Side-chain substitutions in a minibinder against a Post-SET domain-containing protein

The target is a Post-SET domain-containing protein from Actinomycetota, possibly a single domain of it.

Target sequence: MSERERRIGLNEAVFREVNEHVESLSQGTDALSIVCECGELSCTERLFVSPAKYEAVRAHAALFLVAPGHVAADVEDVVERSDGFEIVRKHEGEAQQIAEETDPRR

Starting binder sequence: MSKEKIKKAYKKLLKRLIKMLGGEDDEDEIENFELKGENEEDMEDEVIEVIRRILKKKNKKKR

The two are predicted to dock like this:
């Protein structure tokens, strides 16, 4: 359980880093084409998120953007459902700690 | 933003991610990998596929 939780958290952190580069390189864009941050390596989903929404998510280390239904309910909760993506929050404790330790904006 | 600048930025990202994952042995694969995309989205897809391959490779090598 702890190993799975850490693996998922690291994968999500990796794709969060990718999305940070996508956001930084696409300045002036009305919608970002980012990757799903669900941590599933077979996932190829792209999400279309406004820069403002993306920044709001990145303001909190425990929030991630996933494709609809891609929540890992054992480690995170869906806190917002939008057309084409969901925002999830890591559970308090080890999952949140991993998200905070890998936060690209810390 | 120029294609060359974007390619350089993504190569930097790949190197940083390799370090984060503790897989410095894979740096040579990143140095030899060339981004061939014609636009920003294609280059992003190439980077993402490389990252997936690296992560899958790490999972297979776990003892």
């Amino acid at each position: 359980m702890s190993e799975r939780e850490r693996r998922i958290g690291l994968n999500e952190a990796v794709f969060r880093e990718v999305n940070e580069h996508v956001e930084s390189l696409s300045q002036g864009t009305d919608a970002l084409s980012i990757v799903c941050e669900c941590g599933e390596l077979s996932c190829t989903e792209r999400l279309f998120v406004s820069p403002a929404k993306y920044e709001a998510v990145r303001a909190h280390a425990a929030l991630f953007l996933v494709a609809p239904g891609h929540v890992a309910a054992d480690v995170e909760d869906v806190v917002e459902r939008s057309d084409g993506f969901e925002i999830v929050r890591k559970h308090e404790g080890e999952a949140q700690q991993i998200a905070e330790e890998t936060d690209p904006r810390r | 933003m120029s294609k060359e600048k974007i390619k350089k930025a993504y190569k930097k990202l790949l190197k940083r991610l390799i370090k984060m994952l503790g897989g410095e042995d894979d740096e040579d694969e990143i140095e030899n990998f060339e981004l061939k995309g014609e636009n920003e989205e294609d280059m992003e897809d190439e980077v993402i596929e490389v990252i997936r391959r690296i992560l899958k490779k790490k999972n297979k090598k776990k003892r």

All structures and changes in binding described here are computational predictions, and none has been confirmed by measurement.

Step 1 introduces E44L and N59H in helix 3 of the binder. E44 lies against target V22 and forms a salt bridge with target R46, while N59 only grazes target R7 and L41. Following these substitutions, the complex shows improved predicted binding, and the variant becomes the parent for the next step. L44 gives up the salt bridge but stays on V22. H59 rests on R7 and hydrogen-bonds to target N11, which binder L55 now also touches. Either a better nonpolar match to V22 or the longer reach of histidine could account for the gain.

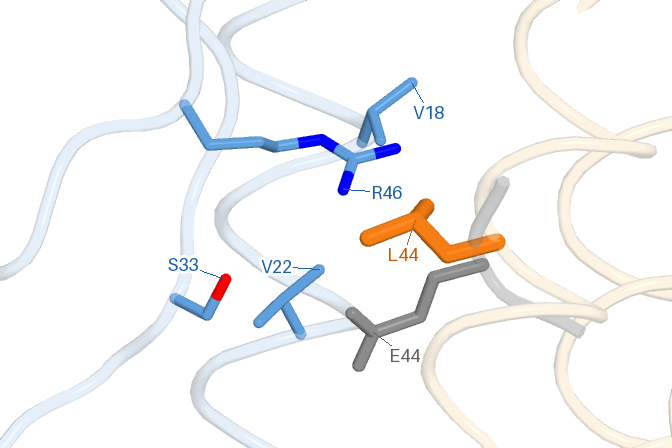
E44L with target V18, V22 and R46, showing the old side chain in gray, the new one in orange and target residues in blue. In every panel, a dashed line is a polar contact in that particular model; the description keeps to bonds found in a majority of the models.

Step 2 combines A9V in helix 1, where alanine touches target L25, with I48L in helix 3, where isoleucine touches target V35. The likely effect is that binding gets stronger, and both are retained. V9 adds target H21, and L48 extends to target F15 and V18, although binder I51 and K56 lose their contacts with target F15 and L41. Both new side chains appear to cover more of the target's largely nonpolar surface.

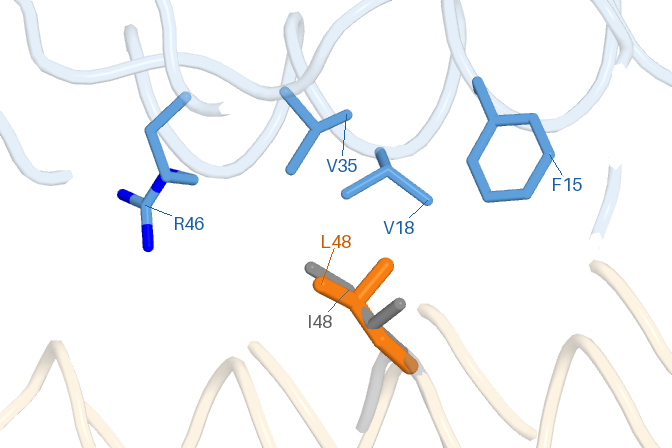
I48L with target F15, V18 and V35.

Step 3 tests V9H and L13V. V9 contacts target H21 and L25, and L13 spans target E17, V18 and H21. The pair likely makes the binder looser than the parent and is discarded. H9 keeps the same partners, but V13 reaches only H21, and binder R16 no longer lies against E17. The shorter side chain at position 13 is the more plausible cause.

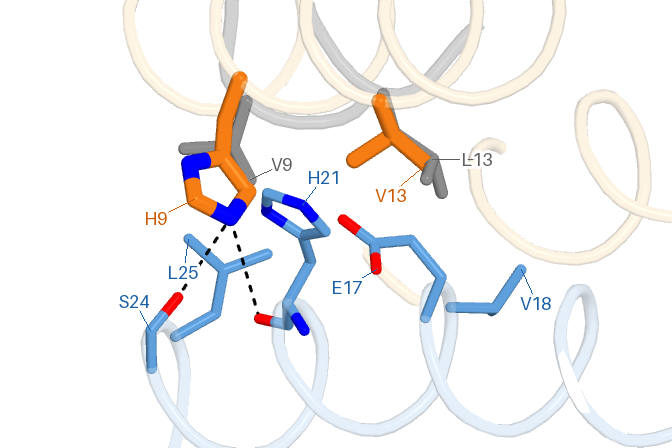
V9H and L13V with target E17, V18, H21 and L25.

Step 4 makes L13S, D45N and H59D. L13 covers target E17, V18 and H21, D45 is marginally in contact with target R46, and H59 touches target R7 and hydrogen-bonds to target N11. With these substitutions, the modelled complex shows impaired binding, so the parent stands. S13 hydrogen-bonds to E17 and H21, N45 hydrogen-bonds to R46, and D59 forms a salt bridge with R7. These polar interactions, which compete with water, apparently fail to offset losses that include L13's hold on V18 and H59's bond to N11.

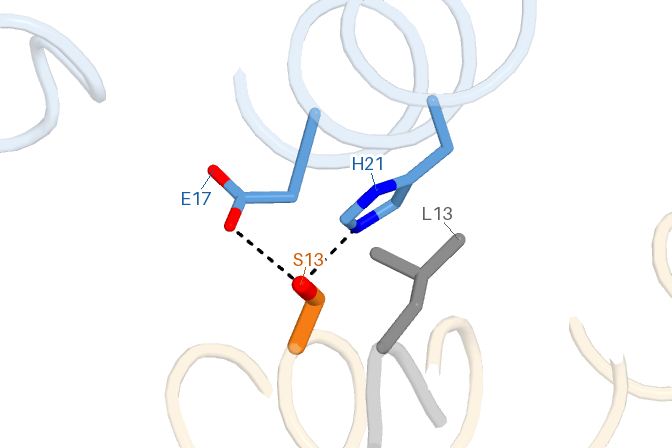
L13S with target E17 and H21, with the parent superimposed on the new pose.

Step 5 pairs Y10S with L55F. Y10 rests on target L25, and L55 sits among target L10, N11, V14, F15 and L41. The likely effect is that binding gets much weaker, and neither is kept. S10 has no stable target contact, F55 loses L10 and F15, and binder L44 and L48 come away from target V22 and V35. Serine is probably too small to replace the ring, while phenylalanine may fit poorly in a space that suits leucine.

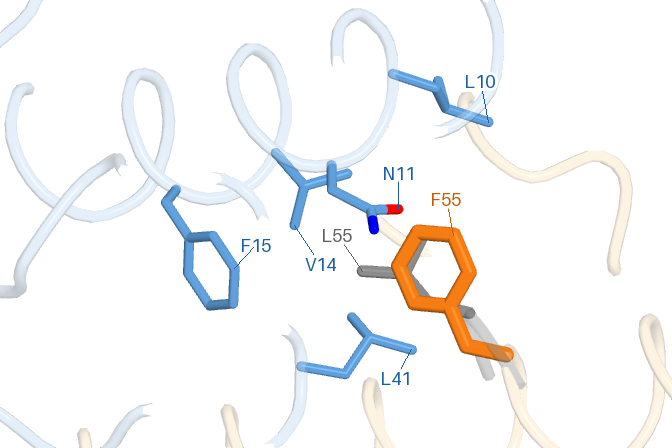
L55F with target L10, N11, V14, F15 and L41.

Step 6 introduces M20V, at a residue that only brushes target V14, and L44F, at one that contacts target V22. They likely make the binder far looser than the parent and are dropped. V20 remains peripheral. F44 touches target V18, V22, V35 and R46, but binder R52 loses its hydrogen bond to the backbone of target C43. The bulky ring may displace helix 3 despite its wider contacts, although an effect of M20V cannot be excluded.

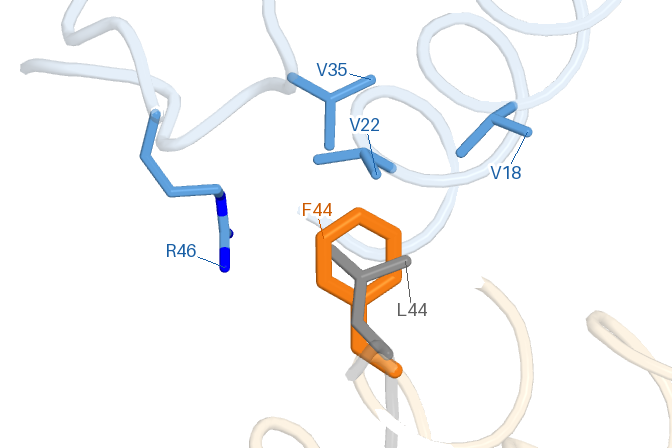
L44F with target V18, V22, V35 and R46.

Step 7 tests L17N and I51R. L17 lies on target V14 and E17, and I51 lightly touches target V14, F15 and V18. After these substitutions, predicted binding is severely impaired, and the parent is unchanged. The model cannot place the binder reliably, so no new contacts can be assigned. Burying a polar amide and a charge against this hydrophobic patch is a plausible penalty.

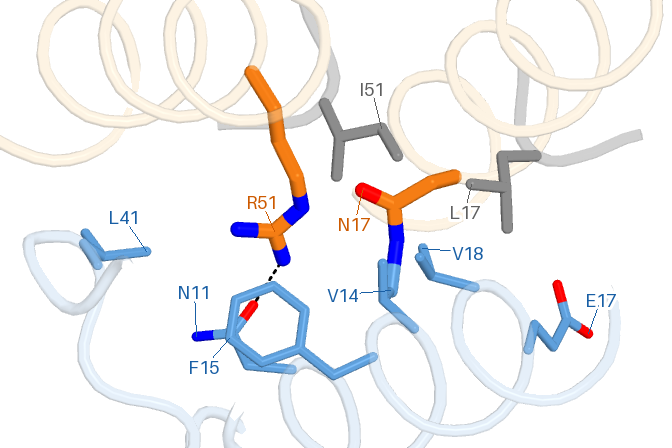
L17N and I51R with target V14, F15, E17 and V18.

Step 8 combines V9Y, L13N and R52Y. V9 touches target H21 and L25, L13 touches target E17, V18 and H21, and R52 hydrogen-bonds to the backbone of target L41 and C43. Binding is expected to get much weaker, and the set is rejected. Again no dependable pose emerges. Asparagine removes a nonpolar side chain at position 13 and tyrosine is unlikely to reproduce the bonds of R52, but the individual effects are unresolved.

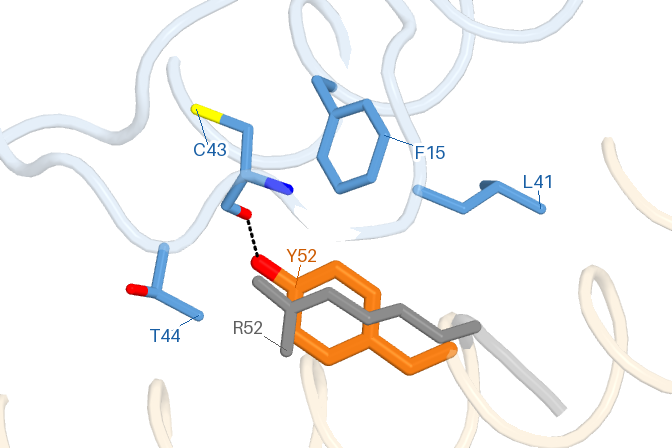
R52Y with target F15, L41, C43 and T44.

Step 9 makes I6L and L21P in helix 1, where I6 contacts target L25 and L21 contacts target L10 and V14. The resulting binder is likely far looser than the parent and is set aside. L6 still touches L25, whereas P21 has no persistent contact. Proline lacks the backbone NH used in helical hydrogen bonding, so it may distort the helix as well as remove leucine's packing.

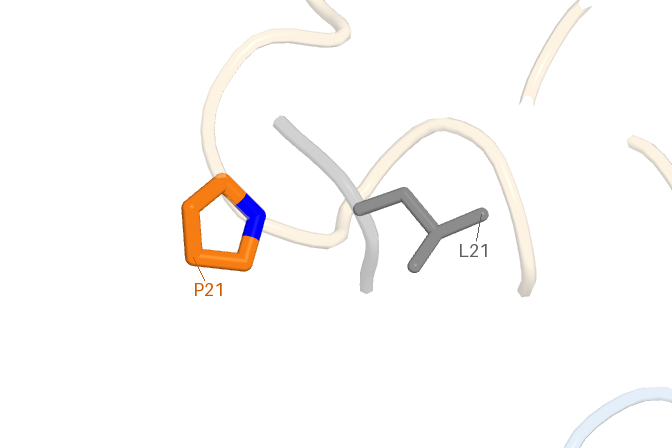
L21P, with the parent superimposed on the new pose and no target residue near enough to be drawn.

Step 10 introduces M1P and R52K. M1, in the N-terminal loop, touches target L25 and Q27, and R52 bonds to the backbone of target L41 and C43. Following these substitutions, the complex shows improved predicted binding, and the variant becomes the parent. P1 keeps methionine's partners. K52 preserves the backbone hydrogen bonds and also lies along target F15 and L41, while binder K5, M20 and K56 pick up target L25, V14 and L41, respectively. Lysine may suit this site because its amine reaches the loop carbonyls while its slender chain covers nonpolar surface.

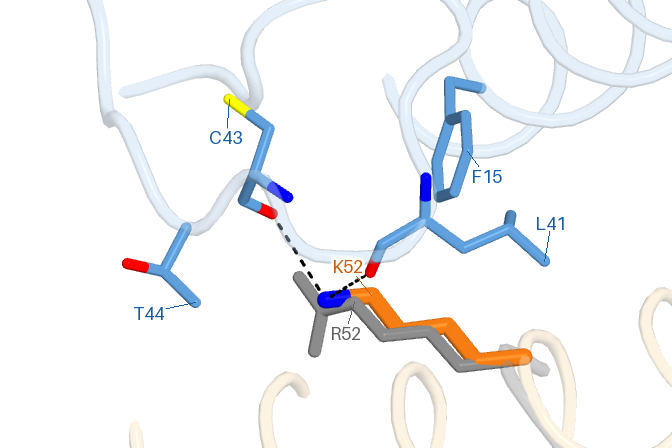
R52K with target F15, L41, C43 and T44.

Step 11 pairs Y10K with L17P. Y10 contacts target L25, and L17 contacts target V14 and E17. The likely effect is a large weakening of binding, and the pair is discarded. K10 makes no lasting contact, P17 retains only a faint one, and binder P1 and K5 leave the target. A proline within helix 1 and the loss of the aromatic ring could each unseat that helix.

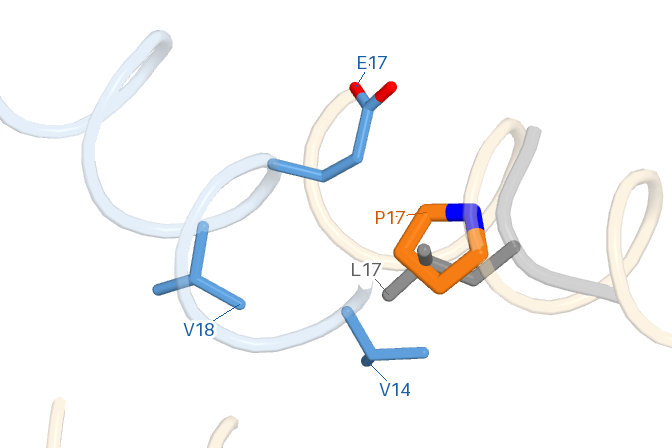
L17P with target V14, E17 and V18.

Step 12 makes Y10F, L35I, K58H and R63N. Y10 touches target L25, K58 touches target L10, R63 grazes target E3, and L35 lies in a loop with no regular target contact. Together they likely make the binder tighter than the parent, and all are carried forward. Each new residue has the same contacts as its predecessor, while binder L21 and L55 lose target V14 and L10, respectively. The contacts do not explain the gain, but they suggest that position 10 does not need its hydroxyl.

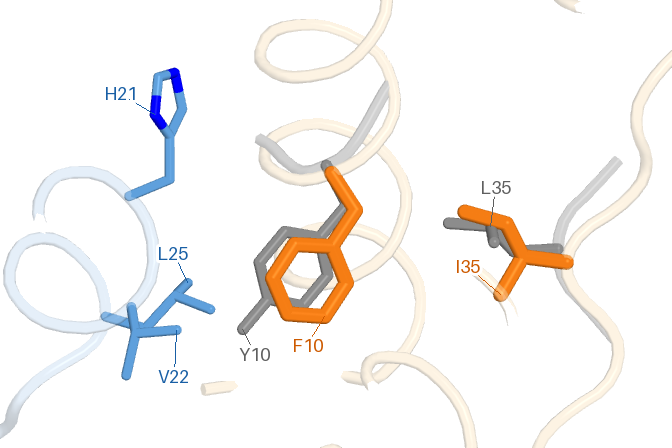
Y10F and L35I with target H21, V22 and L25.

Step 13 tests V9W, L55W and H58F. V9 contacts target H21 and L25, L55 contacts target N11, V14, F15 and L41, and H58 contacts target L10. With these substitutions, computed binding is severely impaired, so the parent is retained. The binder has no well-defined pose. Crowding is a reasonable inference, particularly at position 55, where the variant carrying phenylalanine also fares badly.

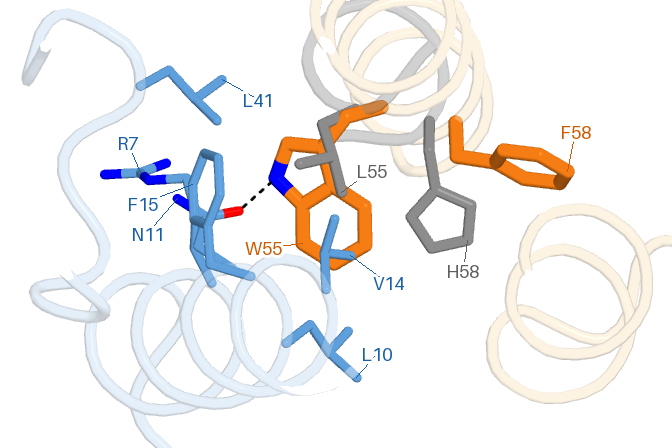
L55W and H58F with target L10, N11, V14, F15 and L41.

Step 14 reverses two charges in helix 1 with K5E and K12E. K5 rests on target L25, and K12 just reaches target H21. The likely effect is that binding gets neither appreciably stronger nor weaker, and the parent stays. E5 and E12 only skim those same residues, consistent with rim positions where charge matters little.

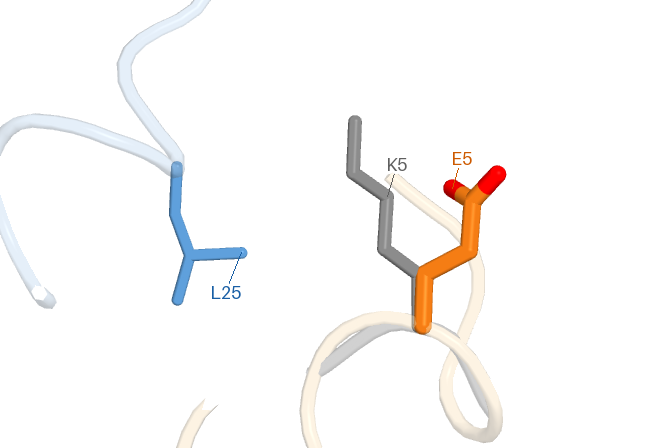
K5E with target L25.

Step 15 combines P1D, L48Y and K52R. P1 touches target L25 and Q27, L48 touches target F15, V18 and V35, and K52 lies on target F15 and L41 while bonding to the backbone of target L41 and C43. The set likely makes the binder far looser than the parent and is not kept. D1 disengages, Y48 loses V18 and hydrogen-bonds to the C43 backbone, and R52 keeps only its bond to L41. Since arginine bonds to both backbone sites in earlier parents, tyrosine may be competing with it here, at the cost of nonpolar packing.

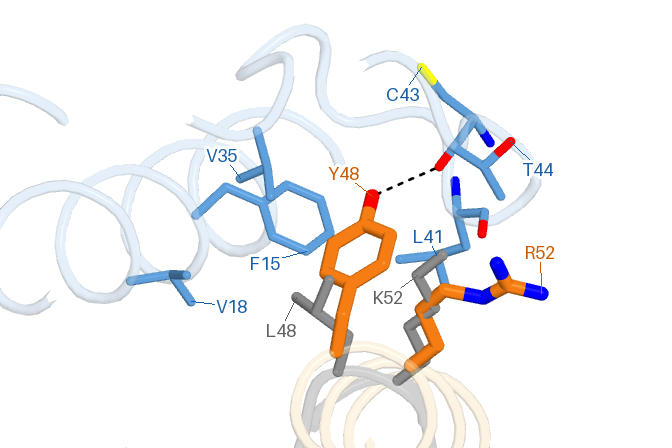
L48Y and K52R with target F15, V18, V35, L41 and C43.

Step 16 introduces L17V, D26L and K56R. L17 contacts target V14 and E17, K56 contacts target L41, and D26, in helix 2, has no consistent target contact. Following these substitutions, the complex shows improved predicted binding, and the variant becomes the parent. V17 touches only V14, R56 stays on L41, L26 remains off the interface, and binder H58 loses target L10. The contacts offer no clear reason for the gain. Position 17 does seem to accept a smaller aliphatic residue, in contrast to the asparagine and proline tried earlier.

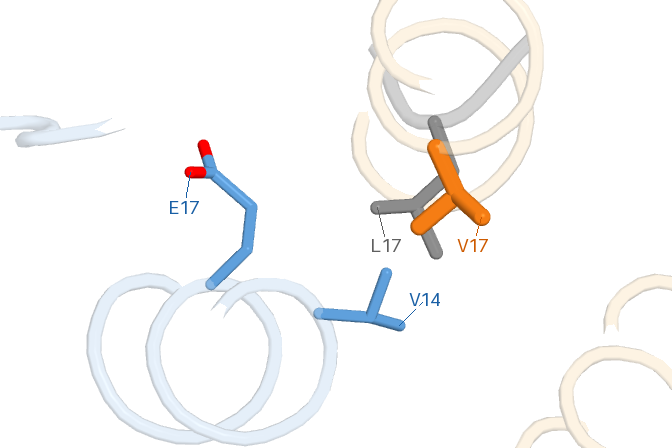
L17V with target V14 and E17.

Step 17 makes K5E, G23M and K62N. K5 touches target L25, the loop residue G23 has no stable target contact, and K62 grazes target E3. The likely effect is that binding gets stronger, and all are kept. Neither E5 nor M23 engages the target, and N62 remains marginal at E3, so direct contacts do not account for the result. K5E also belongs to the roughly neutral pair in step 14, which tentatively points to the other substitutions.

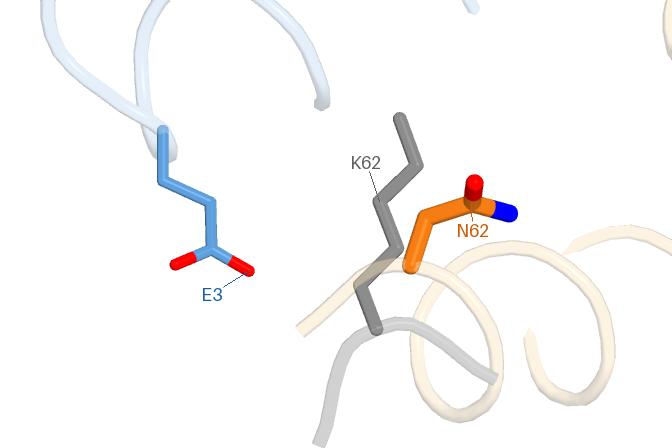
K62N with target E3.

The product of step 17 is the best design overall, with a confidently modelled interface and far stronger predicted binding than the starting binder.

Final binder sequence: PSKEEIKKVFKKLLKRVIKMLGMEDLEDEIENFEIKGENEEDMLDEVLEVIKRILRKHHKKNN

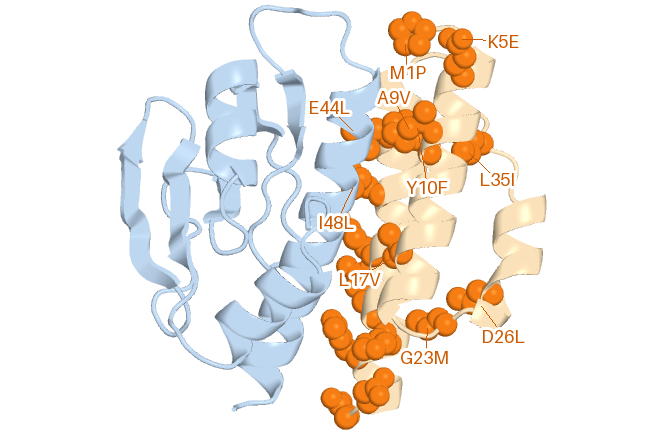
The final complex, with the target in pale blue, the binder in pale orange and side chains that differ from the start as orange spheres.

The predictions favor a binder that covers target V14, F15, V18, V22, L25, V35 and L41 with moderately sized nonpolar side chains from helices 1 and 3. Because the substitutions are tested in groups, each positional preference is an inference. In helix 1, the favored residues are valine at 9 and an aromatic ring at 10 against target L25, leucine at 13 across target E17, V18 and H21, and valine or leucine at 17 on target V14. In helix 3, leucine is favored at 44 on target V22, at 48 on target F15, V18 and V35, and at 55 on target V14, F15 and L41.

Polar groups are favored around this core: lysine at 52 bonding to the backbone of target L41 and C43, and histidine at 59 bonding to target N11. Binder R16 and D45 also form salt bridges with target E17 and R46 in the final model. The predictions disfavor aromatic residues at binder positions 44, 48 and 55, shorter or polar residues at 13, serine or lysine at 10, polar or charged residues at 17 and 51, and proline at 17 or 21 in helix 1.